Client: The target is a bacterial nuclear transport factor 2 family protein.

Target sequence: MKRKQDQTHTKKKMKVIENYKMAIENSDENLLKEVFASQVRVEVPAGPSVDHPASTASYILSQVAKTAPGIRCDLTADAGNNWFFLCFEGELESQKLQAIDQVHLNNDGKIDHIIIYMRPIPVAQKFAEVIMQRLQPAR

Starting binder: SELERLLRQAEEVINFKGASPPFKNYHLYNIYRKISLYAIADPSLKEEAKKKAKEIYPKLSPEDRKDVEEALKELKKEIEKRN

The two are predicted to dock like this:
Amino acid sequence: MKRKQDQTHTKKKMKVIENYKMAIENSDENLLKEVFASQVRVEVPAGPSVDHPASTASYILSQVAKTAPGIRCDLTADAGNNWFFLCFEGELESQKLQAIDQVHLNNDGKIDHIIIYMRPIPVAQKFAEVIMQRLQPAR
Amino acid sequence: SELERLLRQAEEVINFKGASPPFKNYHLYNIYRKISLYAIADPSLKEEAKKKAKEIYPKLSPEDRKDVEEALKELKKEIEKRN
């Protein structure tokens, strides 16, 4: 009984994480909105790290693959305590980038915290500038 | 703590030179409203956050007001469940 319940919770969490991965790769704003909590804490490699209403977080994260076309996640890891790591690779203006999204699920199985790490620093800075330009018309 | 994190977020938004006034107002309103909800044990901080949110509110577009208030409704329900 307990083992079956634990496996069911693990499968549910992994489905949410897989949906997040696909939504990032495909710029799927609606799928992001489905997996996000009402408020999502987003920590970014360059720029302000703030809490966003789900509508804004979904829009921001949907711009990732538009900024780095072809970005793909090749590695996902369960870090325990409802934390997951997703490792992405992509390009911005023909410059290679690597990113890790550290993603937390709340007790309702919704994403409420994302920490984004990116390298190398010059590309991360340029990525942040391009994302911010995309956000200005929406706000 | 959560309050310490929210206060740091507000400082980051205030100091971010690349952000437009609508972007700053939207995020600062959201942050100060959250501070006011979490500051149950700190009445002075709670009232200061409410005052700052009230000052920002008229500067928000109707759409931005709606977005933040909808998200705050769900957050208030979650906080009330914890208490």

Consultant: All structures and effects here are computed predictions, not measurements, and real binding may differ.

Client: The first candidate is L6→R, in binder helix 1, where the leucine grazes target D51. What happens?

Consultant: It is expected to reduce affinity. Arginine could pair with aspartate, but the binder has no reliable placement, so the cause is unclear. The starting design remains the parent until a candidate improves on it.

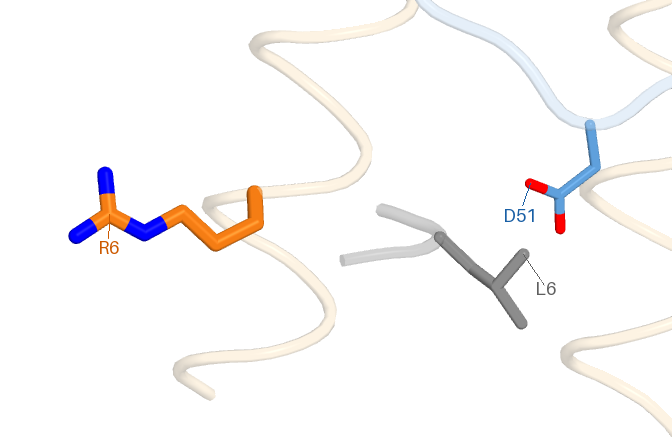
Binder L6→R beside target D51, with the old side chain gray, the new one orange and target residues blue. The close-ups each come from a single predicted structure, whose polar contacts are dashed; the text follows the consensus of the predictions, so the two can differ.

Client: And Q9→H? This helix 1 glutamine touches target V50 and hydrogen-bonds to target D51, both backbone and side chain.

Consultant: Expected affinity falls, and the docking is uncertain. A rigid ring probably cannot reproduce the flexible amide's bonds.

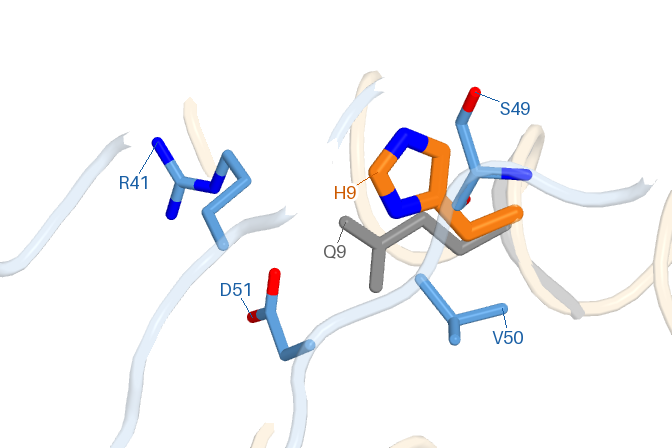
Q9→H near target R41, S49, V50 and D51.

Client: What about F23→L + N30→Y + L75→F? In helix 2, F23 rests against target P48 and M132, while N30 bonds to target Q39 and D51. L75, in helix 4, skims target S38 and Q39.

Consultant: Together they are expected to reduce affinity. No dependable complex emerges. Tyrosine may crowd the polar site, but no replacement is isolated.

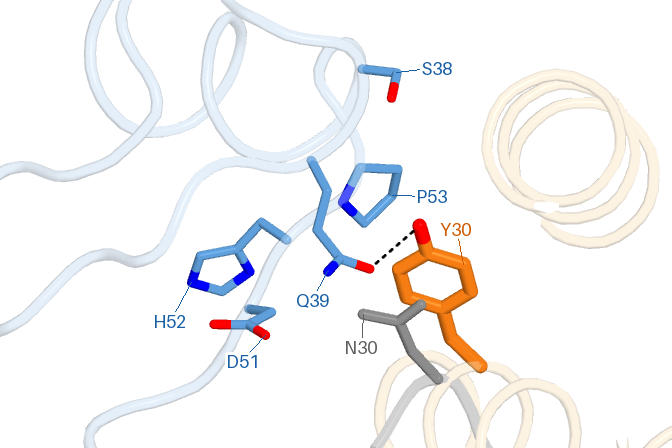
N30→Y among target S38, Q39, D51, H52 and P53.

Client: D64→V replaces a helix 4 aspartate that forms a salt bridge with target R139.

Consultant: That is expected to reduce affinity. The binding mode is unresolved, perhaps because valine offers the arginine no countercharge.

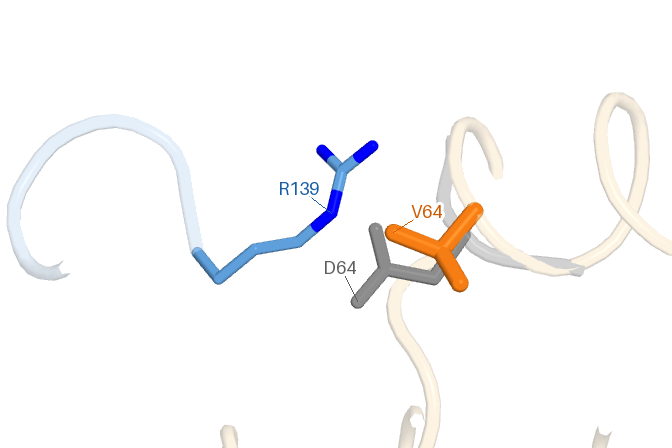
D64→V beside target R139.

Client: How does R5→K + Y26→V + N30→L fare? R5, in helix 1, pairs with target D51 beside target R41. Y26, in helix 2, touches target P53, T56 and R139, and N30 bonds to target Q39 and D51.

Consultant: Reduced affinity is expected, with no clear placement. Lysine keeps the charge, but the other two lose side-chain hydrogen bonding, a plausible shared cost.

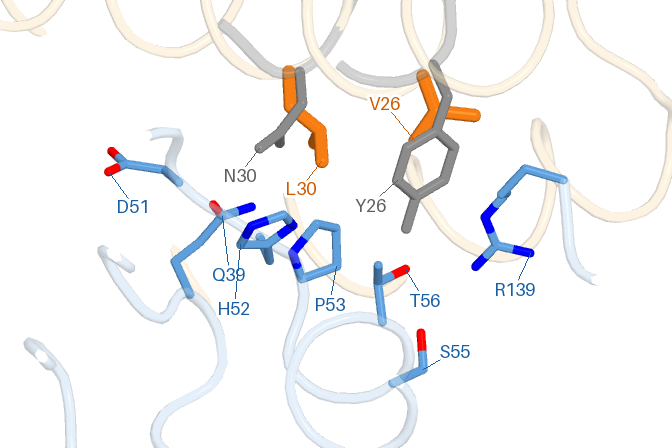
Y26→V + N30→L near target Q39, D51, P53, T56 and R139.

Client: K34→H? This helix 2 lysine lies against target Q39 and forms a salt bridge with target D51.

Consultant: The prediction is reduced affinity and an unsettled complex. Histidine, shorter and mostly neutral, probably cannot sustain the bridge.

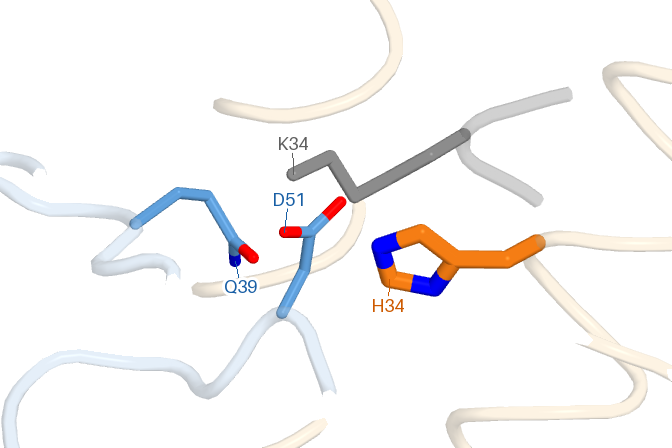
K34→H beside target Q39 and D51.

Client: E2→D changes a helix 1 glutamate that pairs with target R41, near the negative target D51.

Consultant: Although it keeps the charge, it is expected to reduce affinity. The geometry is uncertain, but a shorter acid may reach the arginine less easily.

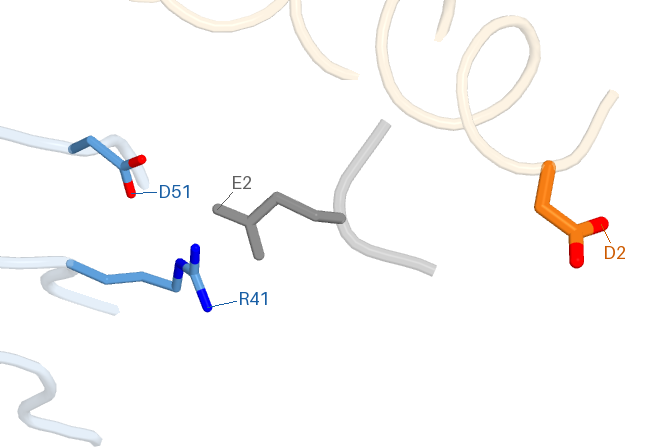
E2→D beside target R41 and D51.

Client: What of F16→Y, in a binder loop lying over target G47, P48 and M132?

Consultant: This is expected to enhance affinity, and it becomes the parent. Tyrosine keeps an aromatic ring against the same largely nonpolar residues, so the contacts leave the gain unexplained.

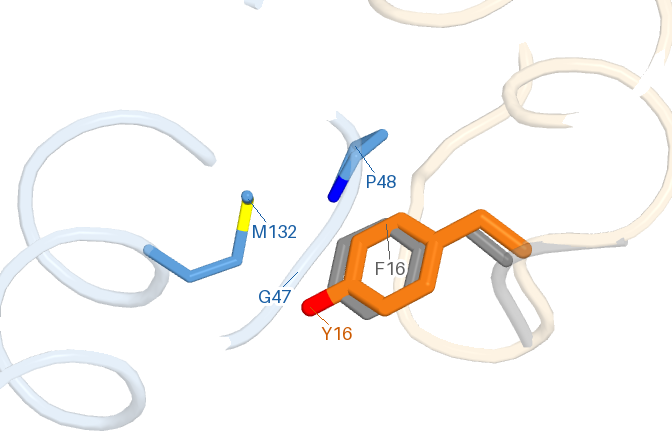
F16→Y against target G47, P48 and M132.

Client: E74→H alters a helix 4 residue touching target S38.

Consultant: Expected affinity is about the same, so the parent keeps E74. Histidine also touches that serine, suggesting the contact needs no negative charge.

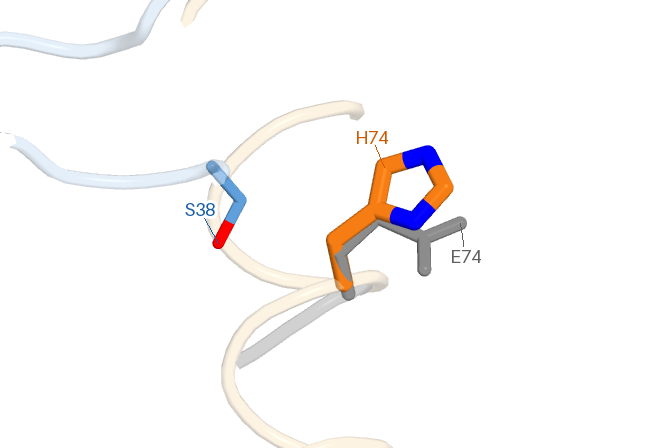
E74→H beside target S38.

Client: And K34→I? In this parent, the lysine hydrogen-bonds to target Q39 and bridges to target D51.

Consultant: It is expected to reduce affinity sharply, leaving no trustworthy arrangement. Isoleucine can make neither interaction. As with histidine, lost reach and charge are the likely cause.

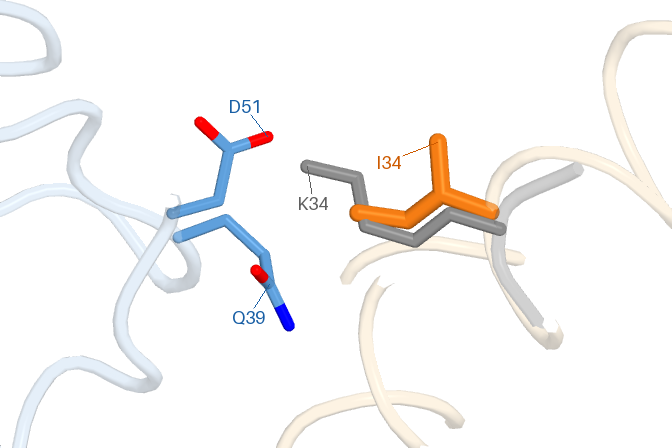
K34→I beside target Q39 and D51.

Client: Consider Q9→H + Y26→W + N30→H. The old residues hydrogen-bond to target D51, T56 and Q39, respectively.

Consultant: A large reduction in affinity is expected, and the docking is unresolved. Three bulkier side chains may disrupt those bonds. Q9→H is unfavorable alone in the starting design, but its share here is unknown.

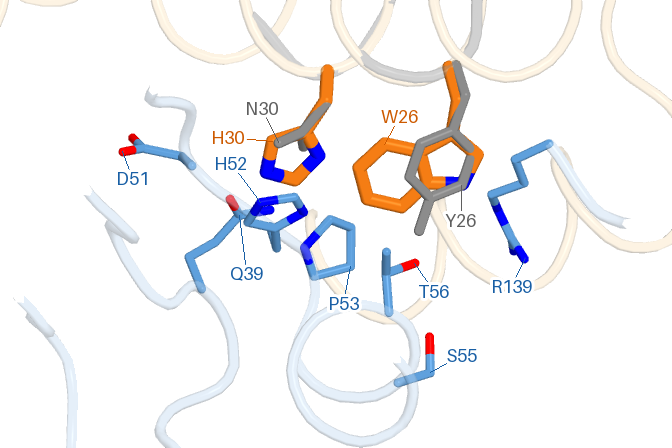
Y26→W + N30→H near target Q39, D51, P53, T56 and R139.

Client: F23→Y? The phenylalanine now touches target P48, M132, L135 and R139.

Consultant: Predicted affinity hardly moves, and F23 stays. Tyrosine retains only target P48 and M132, so the other two contacts may matter little.

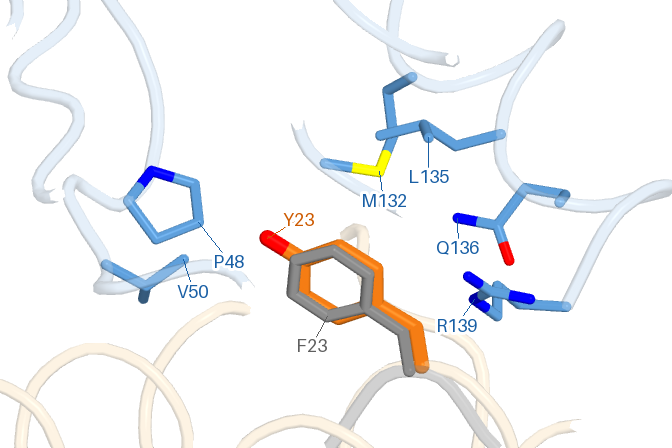
F23→Y near target P48, M132, L135 and R139.

Client: Next is R5→W + E12→V + F23→N. R5 pairs with target D51, E12 in helix 1 bonds to the backbone of target S49, and F23 covers target P48 and M132.

Consultant: This candidate is expected to reduce affinity greatly. Its placement is unreliable, possibly because it gives up a salt bridge, a hydrogen bond and nonpolar contact at once.

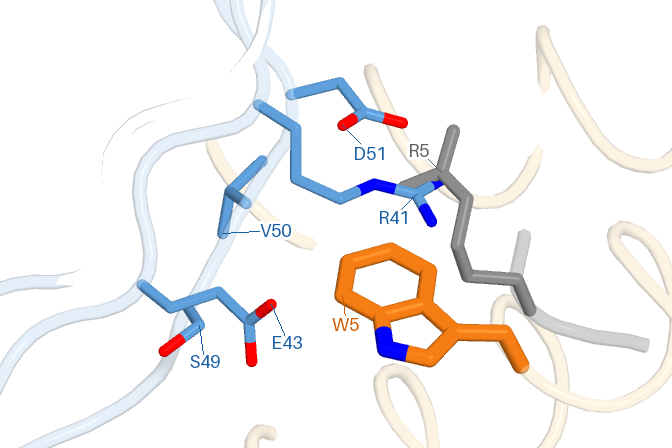
R5→W near target R41, E43, S49, V50 and D51.

Client: What about Y26→H + K34→L + E78→R? Y26 bonds to target T56, K34 to target Q39 and D51, and E78 in helix 4 brushes target S38.

Consultant: Expected affinity drops steeply, without a convincing complex. Losing the lysine is a reasonable suspect, given its other replacements, though all three could contribute.

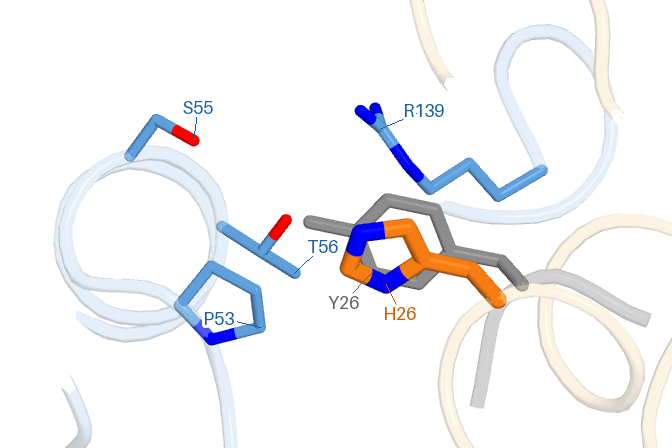
Y26→H near target P53, S55, T56 and R139.

Client: Y16→M replaces the loop ring over target G47, P48 and M132.

Consultant: Little change in affinity is expected, so Y16 stays. Methionine keeps only target P48, and binder F23 loses target P48 and M132. New contacts may compensate: binder V13 meets target V50, and binder H27 bonds to the backbone of target D51.

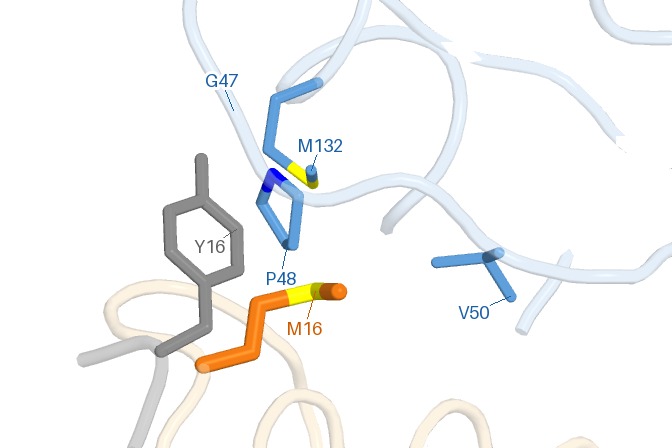
Y16→M near target G47, P48, V50 and M132.

Client: And Y26→I + D64→P + E78→L? Y26 touches target P53, T56 and R139, D64 pairs with that arginine, and E78 just reaches target S38.

Consultant: They are expected to reduce affinity substantially, with no settled binding mode. Proline removes the salt bridge and might disturb helix 4, but its effect is not isolated.

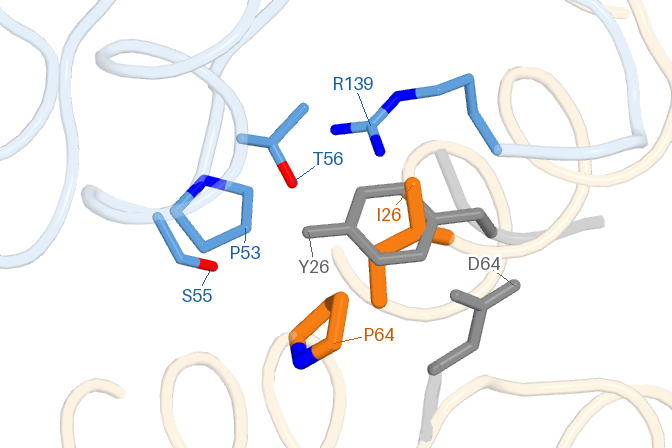
Y26→I + D64→P near target P53, S55, T56 and R139.

Client: R5→V? The arginine bridges to target D51 while lying against the likewise positive target R41.

Consultant: It is expected to enhance affinity greatly, giving a new parent. Valine still touches target R41, and the binder shifts. Its Q9 trades target V50 and the D51 backbone for target S49, and its V13 meets target P48. Relief of charge repulsion may outweigh the lost bridge, though the shift could matter too.

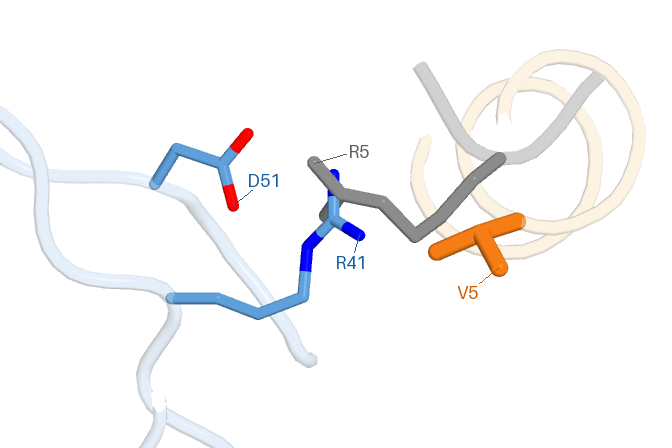
R5→V beside target R41 and D51.

Client: How about V5→R + Y26→L + I31→L? V5 touches target R41, Y26 now touches only target R139, and I31 in helix 2 has no consistent target contact.

Consultant: The combination is expected to enhance affinity and is carried forward. The binder shifts again. R5 regains its bridge to target D51, still beside target R41, and Q9 recovers target V50 and the D51 backbone. L26 meets target T56, while L31 makes no steady contact. Since valine beats arginine in the earlier setting, the leucines probably change the fit, though neither can be credited alone.

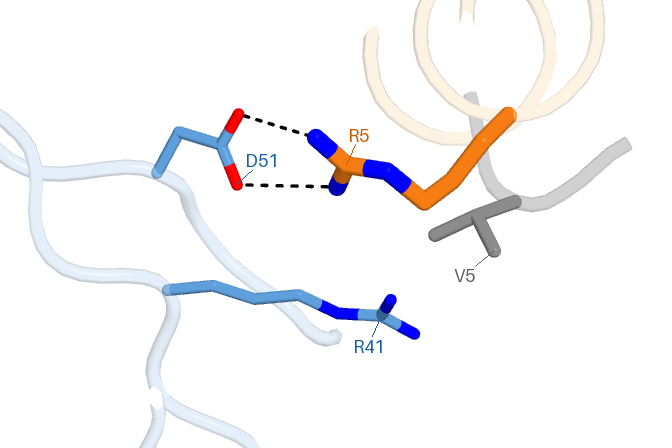
V5→R beside target R41 and D51.

Client: Which design is best overall?

Consultant: That last candidate, with far higher predicted affinity than the start and a confidently modelled interface. Its net replacements are F16→Y + Y26→L + I31→L.

Final binder: SELERLLRQAEEVINYKGASPPFKNLHLYNLYRKISLYAIADPSLKEEAKKKAKEIYPKLSPEDRKDVEEALKELKKEIEKRN

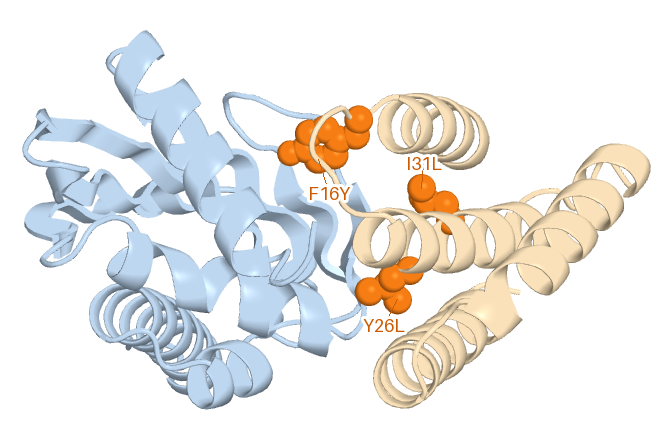
The final complex, with the target pale blue, the binder pale orange and side chains differing from the start as orange spheres.

Client: So what does this target want from a binder?

Consultant: The predictions favor a polar center around target Q39 and D51, served by the binder's Q9 and N30 amides and its long, positive K34. Nearby, binder H27 touches target V50 and bonds to target H52.

Around that center, they favor nonpolar contact. Tyrosine at binder position 16 covers target P48 and M132, with methionine about as good. Binder position 23 accepts phenylalanine or tyrosine, and F23 ends up against target H52. Leucines at 26 and 31 are favored together. Position 5 depends on context: valine avoids repelling target R41, while arginine reaches target D51 and features in the best design.

They argue against histidine at binder position 9, shorter uncharged residues at 34, arginine at 6, shortening E2, or making D64 nonpolar. Every candidate replacing N30 also fares worse, though always alongside other replacements.